# Building a nanobody against a mixed greasy and charged protein surface

Some protein surfaces ask for two kinds of chemistry at once. The site here, on a carboxypeptidase-like regulatory domain-containing protein from an unclassified Pseudonocardia, has a strip of non-polar side chains with acidic and basic residues around it. A binder must cover the strip without burying a charge in it, and still answer the charges at its edges.

The binder is a nanobody, numbered sequentially along the chain shown. Substitutions were tried in groups, each group on the running best. Structures and outcomes alike are computed, not measured: they are what a structure prediction model expects, and real binding may differ.

Target sequence: MTLLQDPAPTLIGRVVDDGGAPVPGAHVTVLDDDGRQVDLAEVSTDGRFAVRGIPGSPVTVLVGGIGHEPVSERLYLDGRVSHRSFRLAARRLALTREPAGRPR

Starting nanobody: EVQLVESGGGVVQPGGSLRLSCAASGSIGSIIIMAWYRQAPGKQRELVALIFLGRLTYSADSVKGRFTISRVNAKDTVYLQMNSLRPEDTALYYCYMATYSGGKRRQYWGQGTLVTVSS

Structure prediction before any mutation:
Amino acid sequence: MTLLQDPAPTLIGRVVDDGGAPVPGAHVTVLDDDGRQVDLAEVSTDGRFAVRGIPGSPVTVLVGGIGHEPVSERLYLDGRVSHRSFRLAARRLALTREPAGRPR
Amino acid sequence: EVQLVESGGGVVQPGGSLRLSCAASGSIGSIIIMAWYRQAPGKQRELVALIFLGRLTYSADSVKGRFTISRVNAKDTVYLQMNSLRPEDTALYYCYMATYSGGKRRQYWGQGTLVTVSS
């Protein structure tokens, strides 16, 4: 139907840790309403990411990085460009004492 | 070259169970996503279940509560446990893995394993 599709909506933003520092090398992926994976993007050294080609809304966004607990969030996108920042908590050992921790 | 090899498909009655497995042959690198997709006759390929970074799982609403995706830690192997199978689950099931390193995404697809649910 469309002669030239406008670029599908884009999700941009930052991924930071609890202290507000970038989490470079984190990954962001978006699942559309049908559960199809839309894109897999790597977070840059300044914490920025962009996911292009999102065909519709709502979406489920998965964000994760080494040493951090991954997060999932359902988003309703309503424009050509949406902005969203994600905060990742550091993955901690289950035990608060030393010696070698027991994984959670 | 990496190849994904699926197994475990077959013919089963409604209400039955199957376990699909998929292993990568060779070095695949750092895997970000492991997933199962399916394609029924006349339909588009759809995501069934996914593991993100080996920890966060997602399942399509149509299989939630019935299908469970899991992986083996020391191996690039992913499983799909399929319970309470229904005729609408009949499809070719594809293993999928994605890696991302240095700004480059790589995607790997298996050839598919057929699941037929018939009374």

In the starting model, the binder's Phe52 and Leu56 (CDR2) cover target residues including Leu62, Val63 and Pro70. Tyr100 (CDR3) lies against His27, Leu40, Ala41 and Glu42, while Arg105 pairs with Asp39.

## Step 1: isoleucine 52, glutamate 56, phenylalanine 96

Phenylalanine 52 to isoleucine and leucine 56 to glutamate, both in CDR2, were joined by tyrosine 96 to phenylalanine in CDR3. The trio was predicted to bind far worse than the start, which stayed the running best. Phe52 had covered His27, Thr29, Leu62, Val63, Gly64 and Pro70; Leu56 had touched Leu62, Pro70 and Ser72; Tyr96 had hydrogen-bonded to Gln37. The model found no trustworthy placement for the variant. A likely reason is the negative charge of Glu56 beside non-polar Leu62 and Pro70.

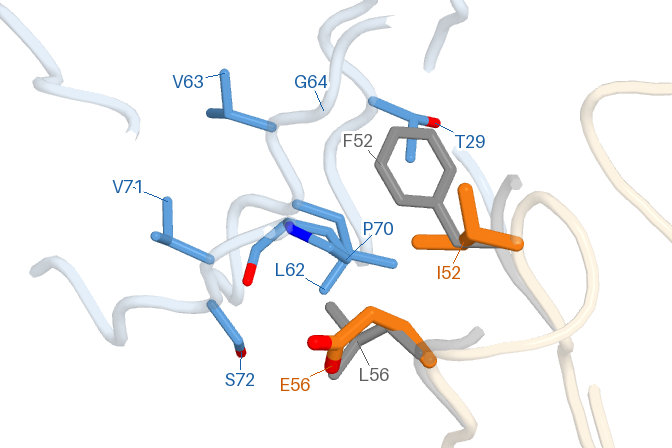
Phenylalanine 52 to isoleucine and leucine 56 to glutamate near the target's Leu62, Val63 and Pro70, with the old side chains gray, the new ones orange, the target residues blue, and the variant laid onto the earlier pose. These views use one predicted model apiece and draw its polar contacts as dashes; the text counts only contacts that most of the models share.

## Step 2: leucine 100, leucine 101, threonine 105

In CDR3, tyrosine 100 became leucine, serine 101 leucine and arginine 105 threonine. By the score this was far inferior, and the start was kept. Tyr100 had rested on His27, Leu40, Ala41 and Glu42, Ser101 had only grazed Glu42, and Arg105 had held a salt bridge with Asp39. No reliable new contacts emerged. Threonine carries no charge to answer Asp39, which may be part of the loss.

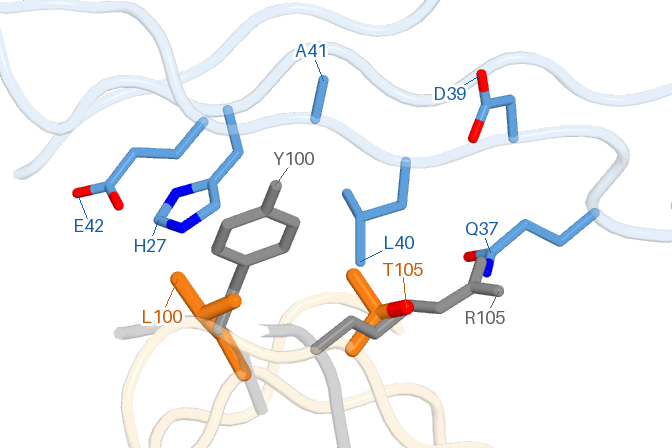
Tyrosine 100 to leucine and arginine 105 to threonine, near the target's His27, Asp39, Leu40 and Glu42.

## Step 3: valine 55, methionine 100, lysine 105

Arginine 55 to valine (CDR2) was combined with tyrosine 100 to methionine and arginine 105 to lysine (CDR3). Predicted binding was stronger, and all three became part of the running best. Arg55 had paired with Glu69 but sat close to the like-charged Arg91; Val55 kept only the contact with Pro70. Met100 held all four of tyrosine's neighbors, and Lys105 kept both the salt bridge with Asp39 and the contact with Leu40. Relief of the repulsion at Arg91 may have helped, though the step doesn't isolate it.

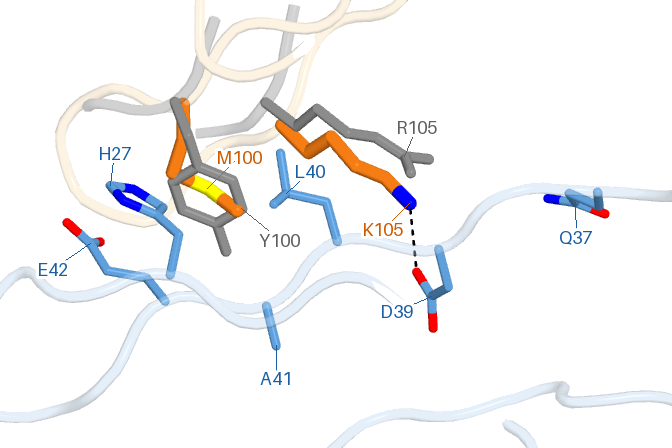
Tyrosine 100 to methionine and arginine 105 to lysine, near the target's His27, Asp39, Leu40 and Glu42.

## Step 4: valine 53, methionine 56, threonine 98

Leucine 53 to valine and leucine 56 to methionine, in CDR2, came with alanine 98 to threonine in CDR3. The group was predicted to bind far worse, so none was retained. Leu53 had touched Gly64, Leu56 had covered Leu62 and Pro70, and Ala98 had made slight contact with Leu40. The model lost its clear binding arrangement. These are modest changes, and the contacts don't show which one did the damage.

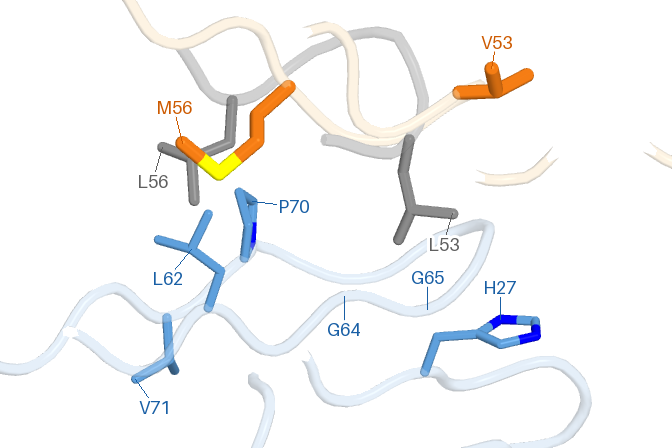
Leucine 56 to methionine and leucine 53 to valine, near the target's Leu62, Gly64 and Pro70.

## Step 5: aspartate 50, tyrosine 52, aspartate 58

Three CDR2 residues changed: leucine 50 to aspartate, phenylalanine 52 to tyrosine and tyrosine 58 to aspartate. Predicted binding was far weaker, and the running best stood. Leu50 had lightly touched Leu31 and Leu62, Tyr58 had lain on Leu31, and Phe52 had covered His27, Thr29, Leu62, Val63 and Gly64. None of these contacts could be confidently placed afterward. Two new negative charges facing leucines probably cost the most.

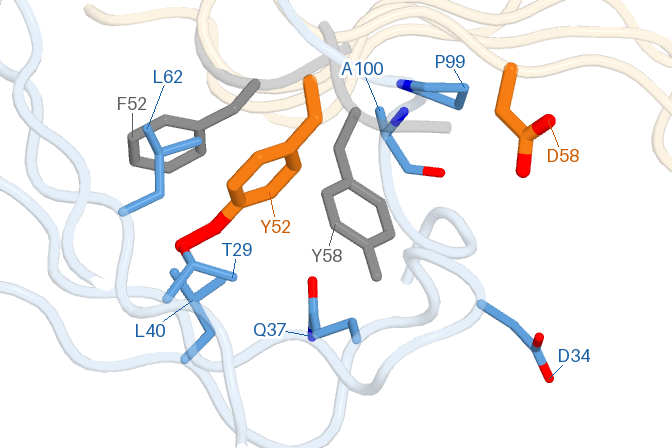
Phenylalanine 52 to tyrosine and tyrosine 58 to aspartate, near the target's Thr29, Asp34 and Leu62.

## Step 6: leucine 32, phenylalanine 50, arginine 53

Isoleucine 32 to leucine in CDR1 was tried with leucine 50 to phenylalanine and leucine 53 to arginine in CDR2. This was far inferior by the score and was dropped. Ile32 had rested on His27 and Leu40, Leu50 had brushed Leu31 and Leu62, and Leu53 had met Gly64. The variant had no dependable pose. The large, charged Arg53 may suit the Gly64 surface poorly, but the other two changes could also matter.

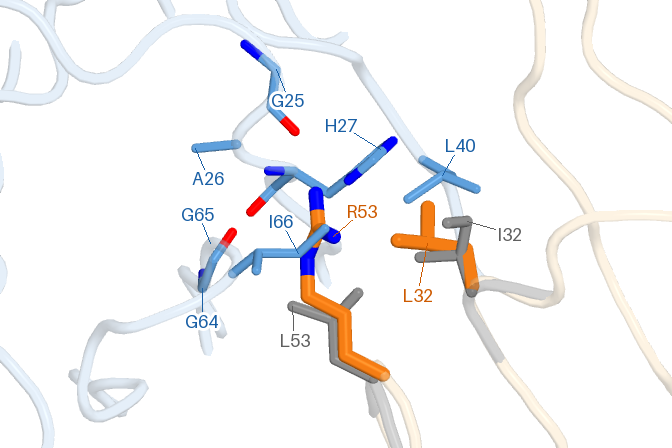
Leucine 53 to arginine and isoleucine 32 to leucine, near the target's His27, Leu40 and Gly64, with the variant laid onto the earlier pose.

## Step 7: methionine 50, proline 96, serine 102

Leucine 50 to methionine (CDR2) joined tyrosine 96 to proline and glycine 102 to serine (CDR3). The group was predicted to bind far worse, leaving the running best unchanged. Yet Met50 made firmer contact with Leu31 than Leu50 had. Position 96 had no lasting target contact before or after, and position 102 only grazed Glu42 both times. The contacts therefore leave the drop unexplained.

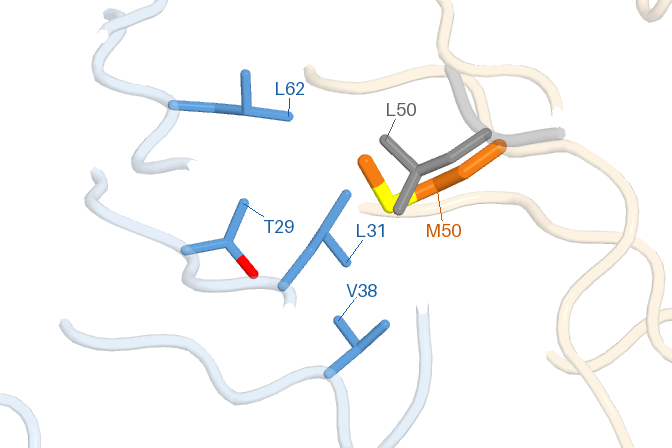
Leucine 50 to methionine, near the target's Thr29, Leu31 and Leu62.

## Step 8: methionine 53, lysine 58, phenylalanine 96

Leucine 53 to methionine and tyrosine 58 to lysine, in CDR2, were paired with tyrosine 96 to phenylalanine in CDR3. The result was superior by the score, and all three were carried forward. Where Leu53 had met only Gly64, Met53 also reached His27 and Gly65. Lys58 gave up Leu31 for Leu62 and a hydrogen bond to Ser72. Tyr96 had already lost its lasting contact, and Phe96 merely grazed Gln37. In the framework, Tyr37's side chain gained a hydrogen bond to the backbone of Gly35, and Leu47 gained a backbone-to-backbone one with Asp34. Phe52 lost His27, and Gly103 lost a backbone hydrogen bond to Glu42. The wider reach of Met53 and the new polar contact of Lys58 are plausible contributors.

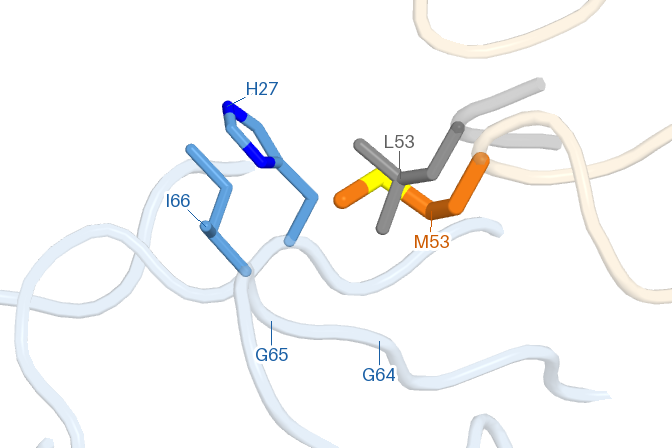
Leucine 53 to methionine, near the target's His27, Gly64 and Gly65.

## Step 9: leucine 98, threonine 100, glutamate 107

All in CDR3, alanine 98 became leucine, methionine 100 threonine and glutamine 107 glutamate. Predicted binding was weaker, so the running best held. Leu98 gained a firm contact with Leu40, but Thr100 only skimmed His27 and Leu40, where Met100 had also covered Ala41 and Glu42. Position 107 stayed at the margin of Gln37. Elsewhere, Leu56 gained Ser72 and Ile33 lost Thr29. Threonine's smaller side chain probably covers too little here.

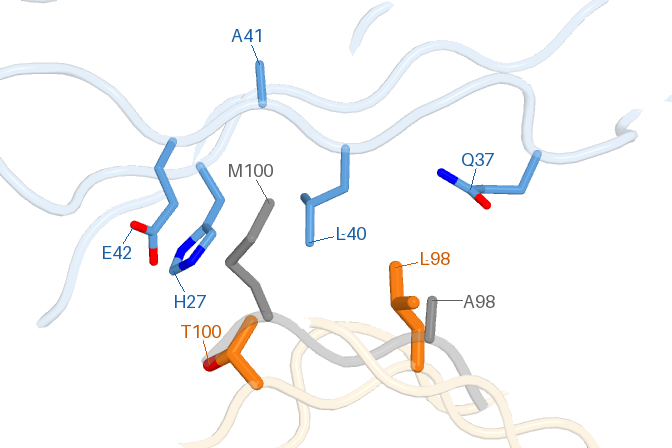
Methionine 100 to threonine and alanine 98 to leucine, near the target's His27, Leu40, Ala41 and Glu42.

## Step 10: glutamate 33, asparagine 100, threonine 107

Isoleucine 33 to glutamate (CDR1) was made with methionine 100 to asparagine and glutamine 107 to threonine (CDR3). The trio was predicted to bind far worse and was set aside. Ile33 had rested on Thr29, Met100 on His27, Leu40, Ala41 and Glu42, and Gln107 had brushed Gln37. The model offered no firm replacement for these contacts. Polar Asn100 is probably a poor stand-in for methionine beside Leu40 and Ala41.

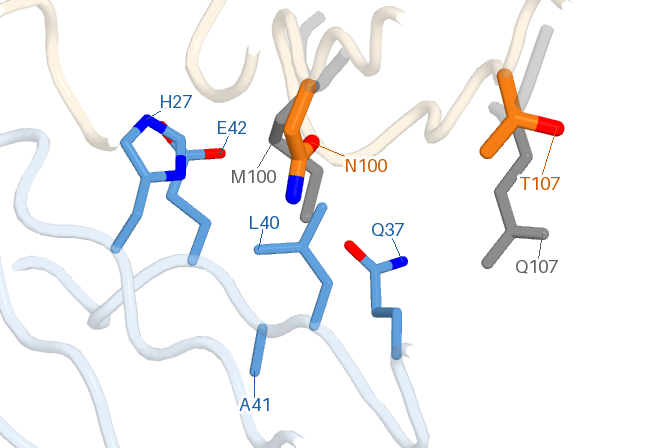
Methionine 100 to asparagine and glutamine 107 to threonine, near the target's His27, Gln37, Leu40 and Glu42.

## Step 11: valine 32, isoleucine 52, glycine 98

Isoleucine 32 to valine (CDR1), phenylalanine 52 to isoleucine (CDR2) and alanine 98 to glycine (CDR3) were combined. By the score they were far inferior, and the running best remained. Ile32 had covered His27 and Leu40; Phe52 had spanned Thr29, Leu62, Val63, Gly64 and Pro70; Ala98 had lightly met Gln37 and Leu40. No clear pose survived. All three side chains shrank, and the loss of phenylalanine's broad aromatic ring is a reasonable suspect.

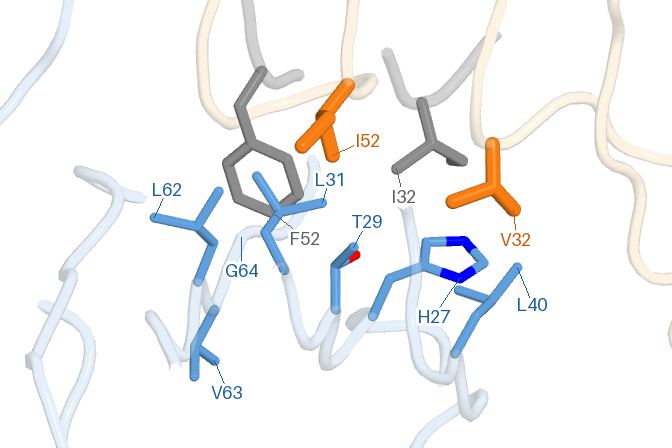
Phenylalanine 52 to isoleucine and isoleucine 32 to valine, near the target's His27, Leu40, Leu62 and Val63.

## Step 12: isoleucine 50, methionine 55, valine 56

In CDR2, leucine 50 became isoleucine, valine 55 methionine and leucine 56 valine. Predicted binding was far weaker, and none was adopted. Ile50 firmed up the contact with Leu31, and Met55 added Arg91 to Pro70. Val56, however, lost Leu56's hold on Pro70 and Val71, while Phe52 exchanged Pro70 for His27. Valine may simply be too short at position 56.

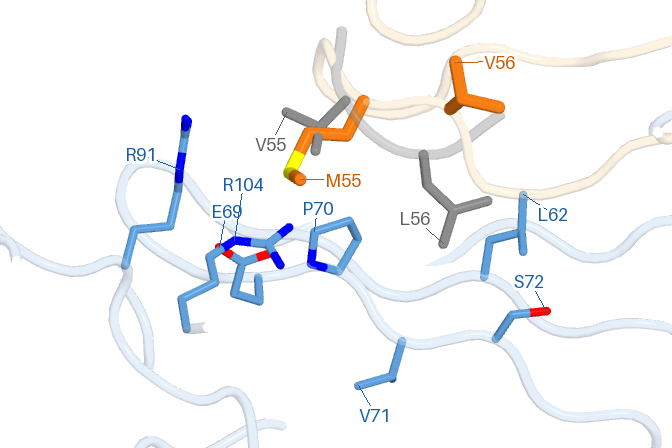
Valine 55 to methionine and leucine 56 to valine, near the target's Pro70, Val71 and Arg91.

## Step 13: arginine 55, valine 99, arginine 100

Valine 55 to arginine (CDR2) came with threonine 99 to valine and methionine 100 to arginine (CDR3). The group was predicted to bind far worse, so the running best was unchanged. Arg55 restored the salt bridge with Glu69, along with the crowding of like charge at Arg91. Arg100 formed a salt bridge with Glu42 but lost His27, Leu40 and Ala41, and Val99 lost a faint touch on Leu40. The new charge pairs apparently did not repay the lost non-polar cover.

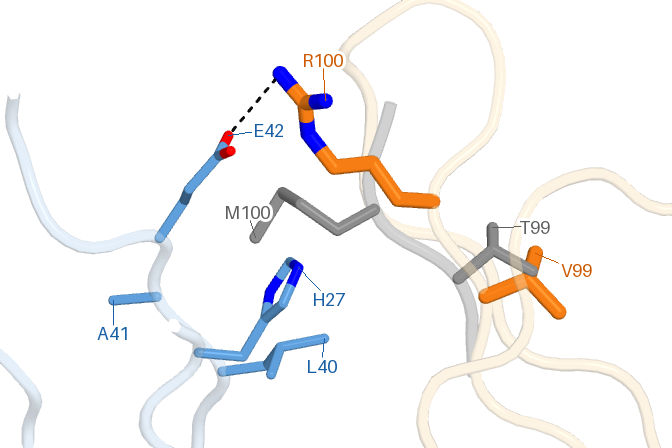
Methionine 100 to arginine and threonine 99 to valine, near the target's His27, Leu40, Ala41 and Glu42.

## Step 14: glutamine 53, isoleucine 56, asparagine 103

Methionine 53 to glutamine and leucine 56 to isoleucine, in CDR2, joined glycine 103 to asparagine in CDR3. This was far inferior by the score and was not kept. Gln53 hydrogen-bonded to His27 and still met Gly65, but lost Gly64. Ile56 lost Pro70 and Val71, and Asn103 lost a marginal touch on Glu42. Gln107 gained a hydrogen bond to Gln37. The lost non-polar contact at 56 probably outweighed the polar gains.

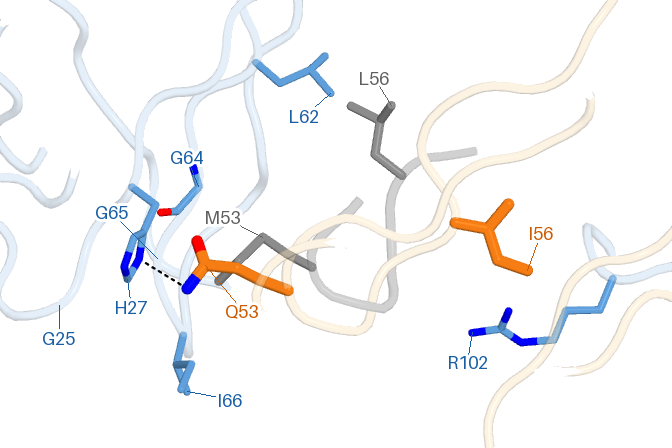
Methionine 53 to glutamine and leucine 56 to isoleucine, near the target's His27, Leu62, Gly64 and Gly65.

## Step 15: isoleucine 55, arginine 104, glutamate 106

Valine 55 to isoleucine (CDR2) was combined with lysine 104 to arginine and arginine 106 to glutamate (CDR3). Predicted binding was stronger, and the three joined the running best. Ile55 kept Pro70 and added Arg91, while Lys58 gained Thr60. Positions 104 and 106 had no lasting target contact before or after. Isoleucine's extra bulk may explain part of the gain; the contacts say nothing about the other two.

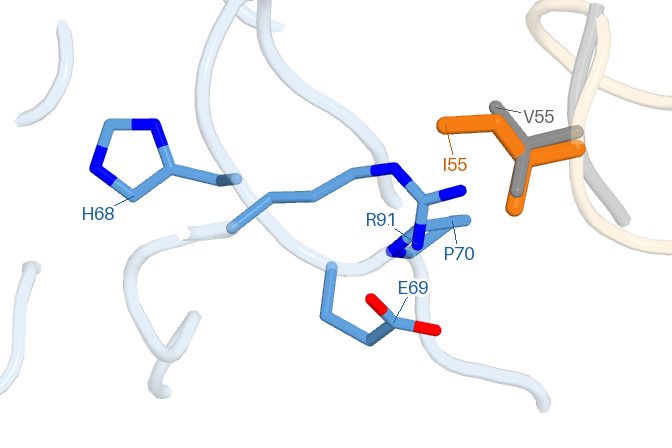
Valine 55 to isoleucine, near the target's Glu69, Pro70 and Arg91.

## Step 16: proline 33, aspartate 96, phenylalanine 103

Isoleucine 33 to proline (CDR1) was tried with phenylalanine 96 to aspartate and glycine 103 to phenylalanine (CDR3). The group was predicted to bind far worse, and the running best stayed. Pro33 kept Thr29 and Gln37, and Asp96 gained a salt bridge with Arg36, but Phe103 lost a slight touch on Glu42. Nearby, Ile32 lost His27 and Leu40, and Phe52 lost Thr29. Ile31 picked up His27, Met53 Pro70 and Lys105 Val38. The loss of Ile32's non-polar contacts probably counted against it.

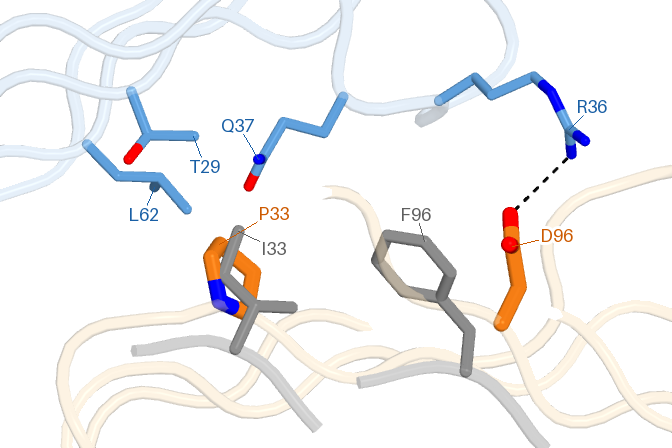
Isoleucine 33 to proline and phenylalanine 96 to aspartate, near the target's Thr29, Arg36 and Gln37.

## The overall best

The overall best is the design from step 15, predicted to bind far better than the start, with a confidently modelled interface.

Final nanobody: EVQLVESGGGVVQPGGSLRLSCAASGSIGSIIIMAWYRQAPGKQRELVALIFMGILTKSADSVKGRFTISRVNAKDTVYLQMNSLRPEDTALYYCFMATMSGGRKEQYWGQGTLVTVSS

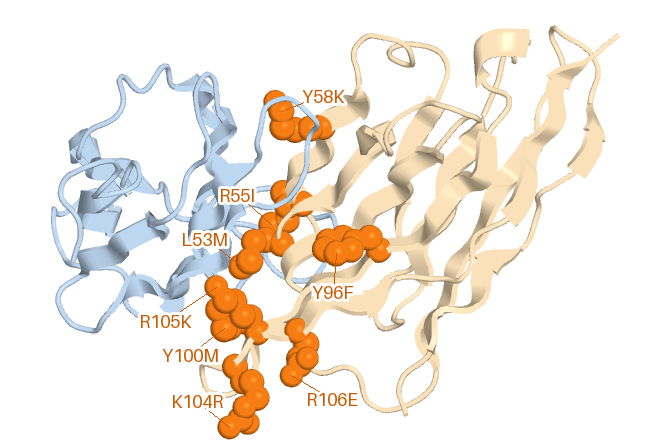
The whole final complex, with the target pale blue, the binder pale orange, and the side chains that differ from the start shown as orange spheres.

## What this target wants from a binder

The predictions favor a mostly non-polar center with selected polar contacts at its edge. At position 52, phenylalanine spans Thr29, Leu62, Val63, Gly64 and Pro70; both groups containing isoleucine there fared far worse. Leucine at 56 covers Pro70, Val71 and Ser72, and every group that replaced it lost ground. Methionine suits 53, where it reaches His27, Gly64 and Gly65, and 100, where it covers His27, Leu40, Ala41 and Glu42. In CDR1, Ile32 and Ile33 are best kept.

At the edge, a positive charge at 105 answers Asp39, and lysine at 58 can hydrogen-bond to Ser72. Position 55 seems to favor a compact non-polar side chain against Pro70 and Arg91 over an arginine, despite the latter's salt bridge with Glu69.

The things to avoid are acidic groups facing Leu31, Leu62 or Pro70, and trading non-polar cover at 100 for polarity or charge. A new salt bridge or hydrogen bond was no guarantee of a better prediction. Because substitutions were always made in groups, these are well-supported leanings, not isolated effects.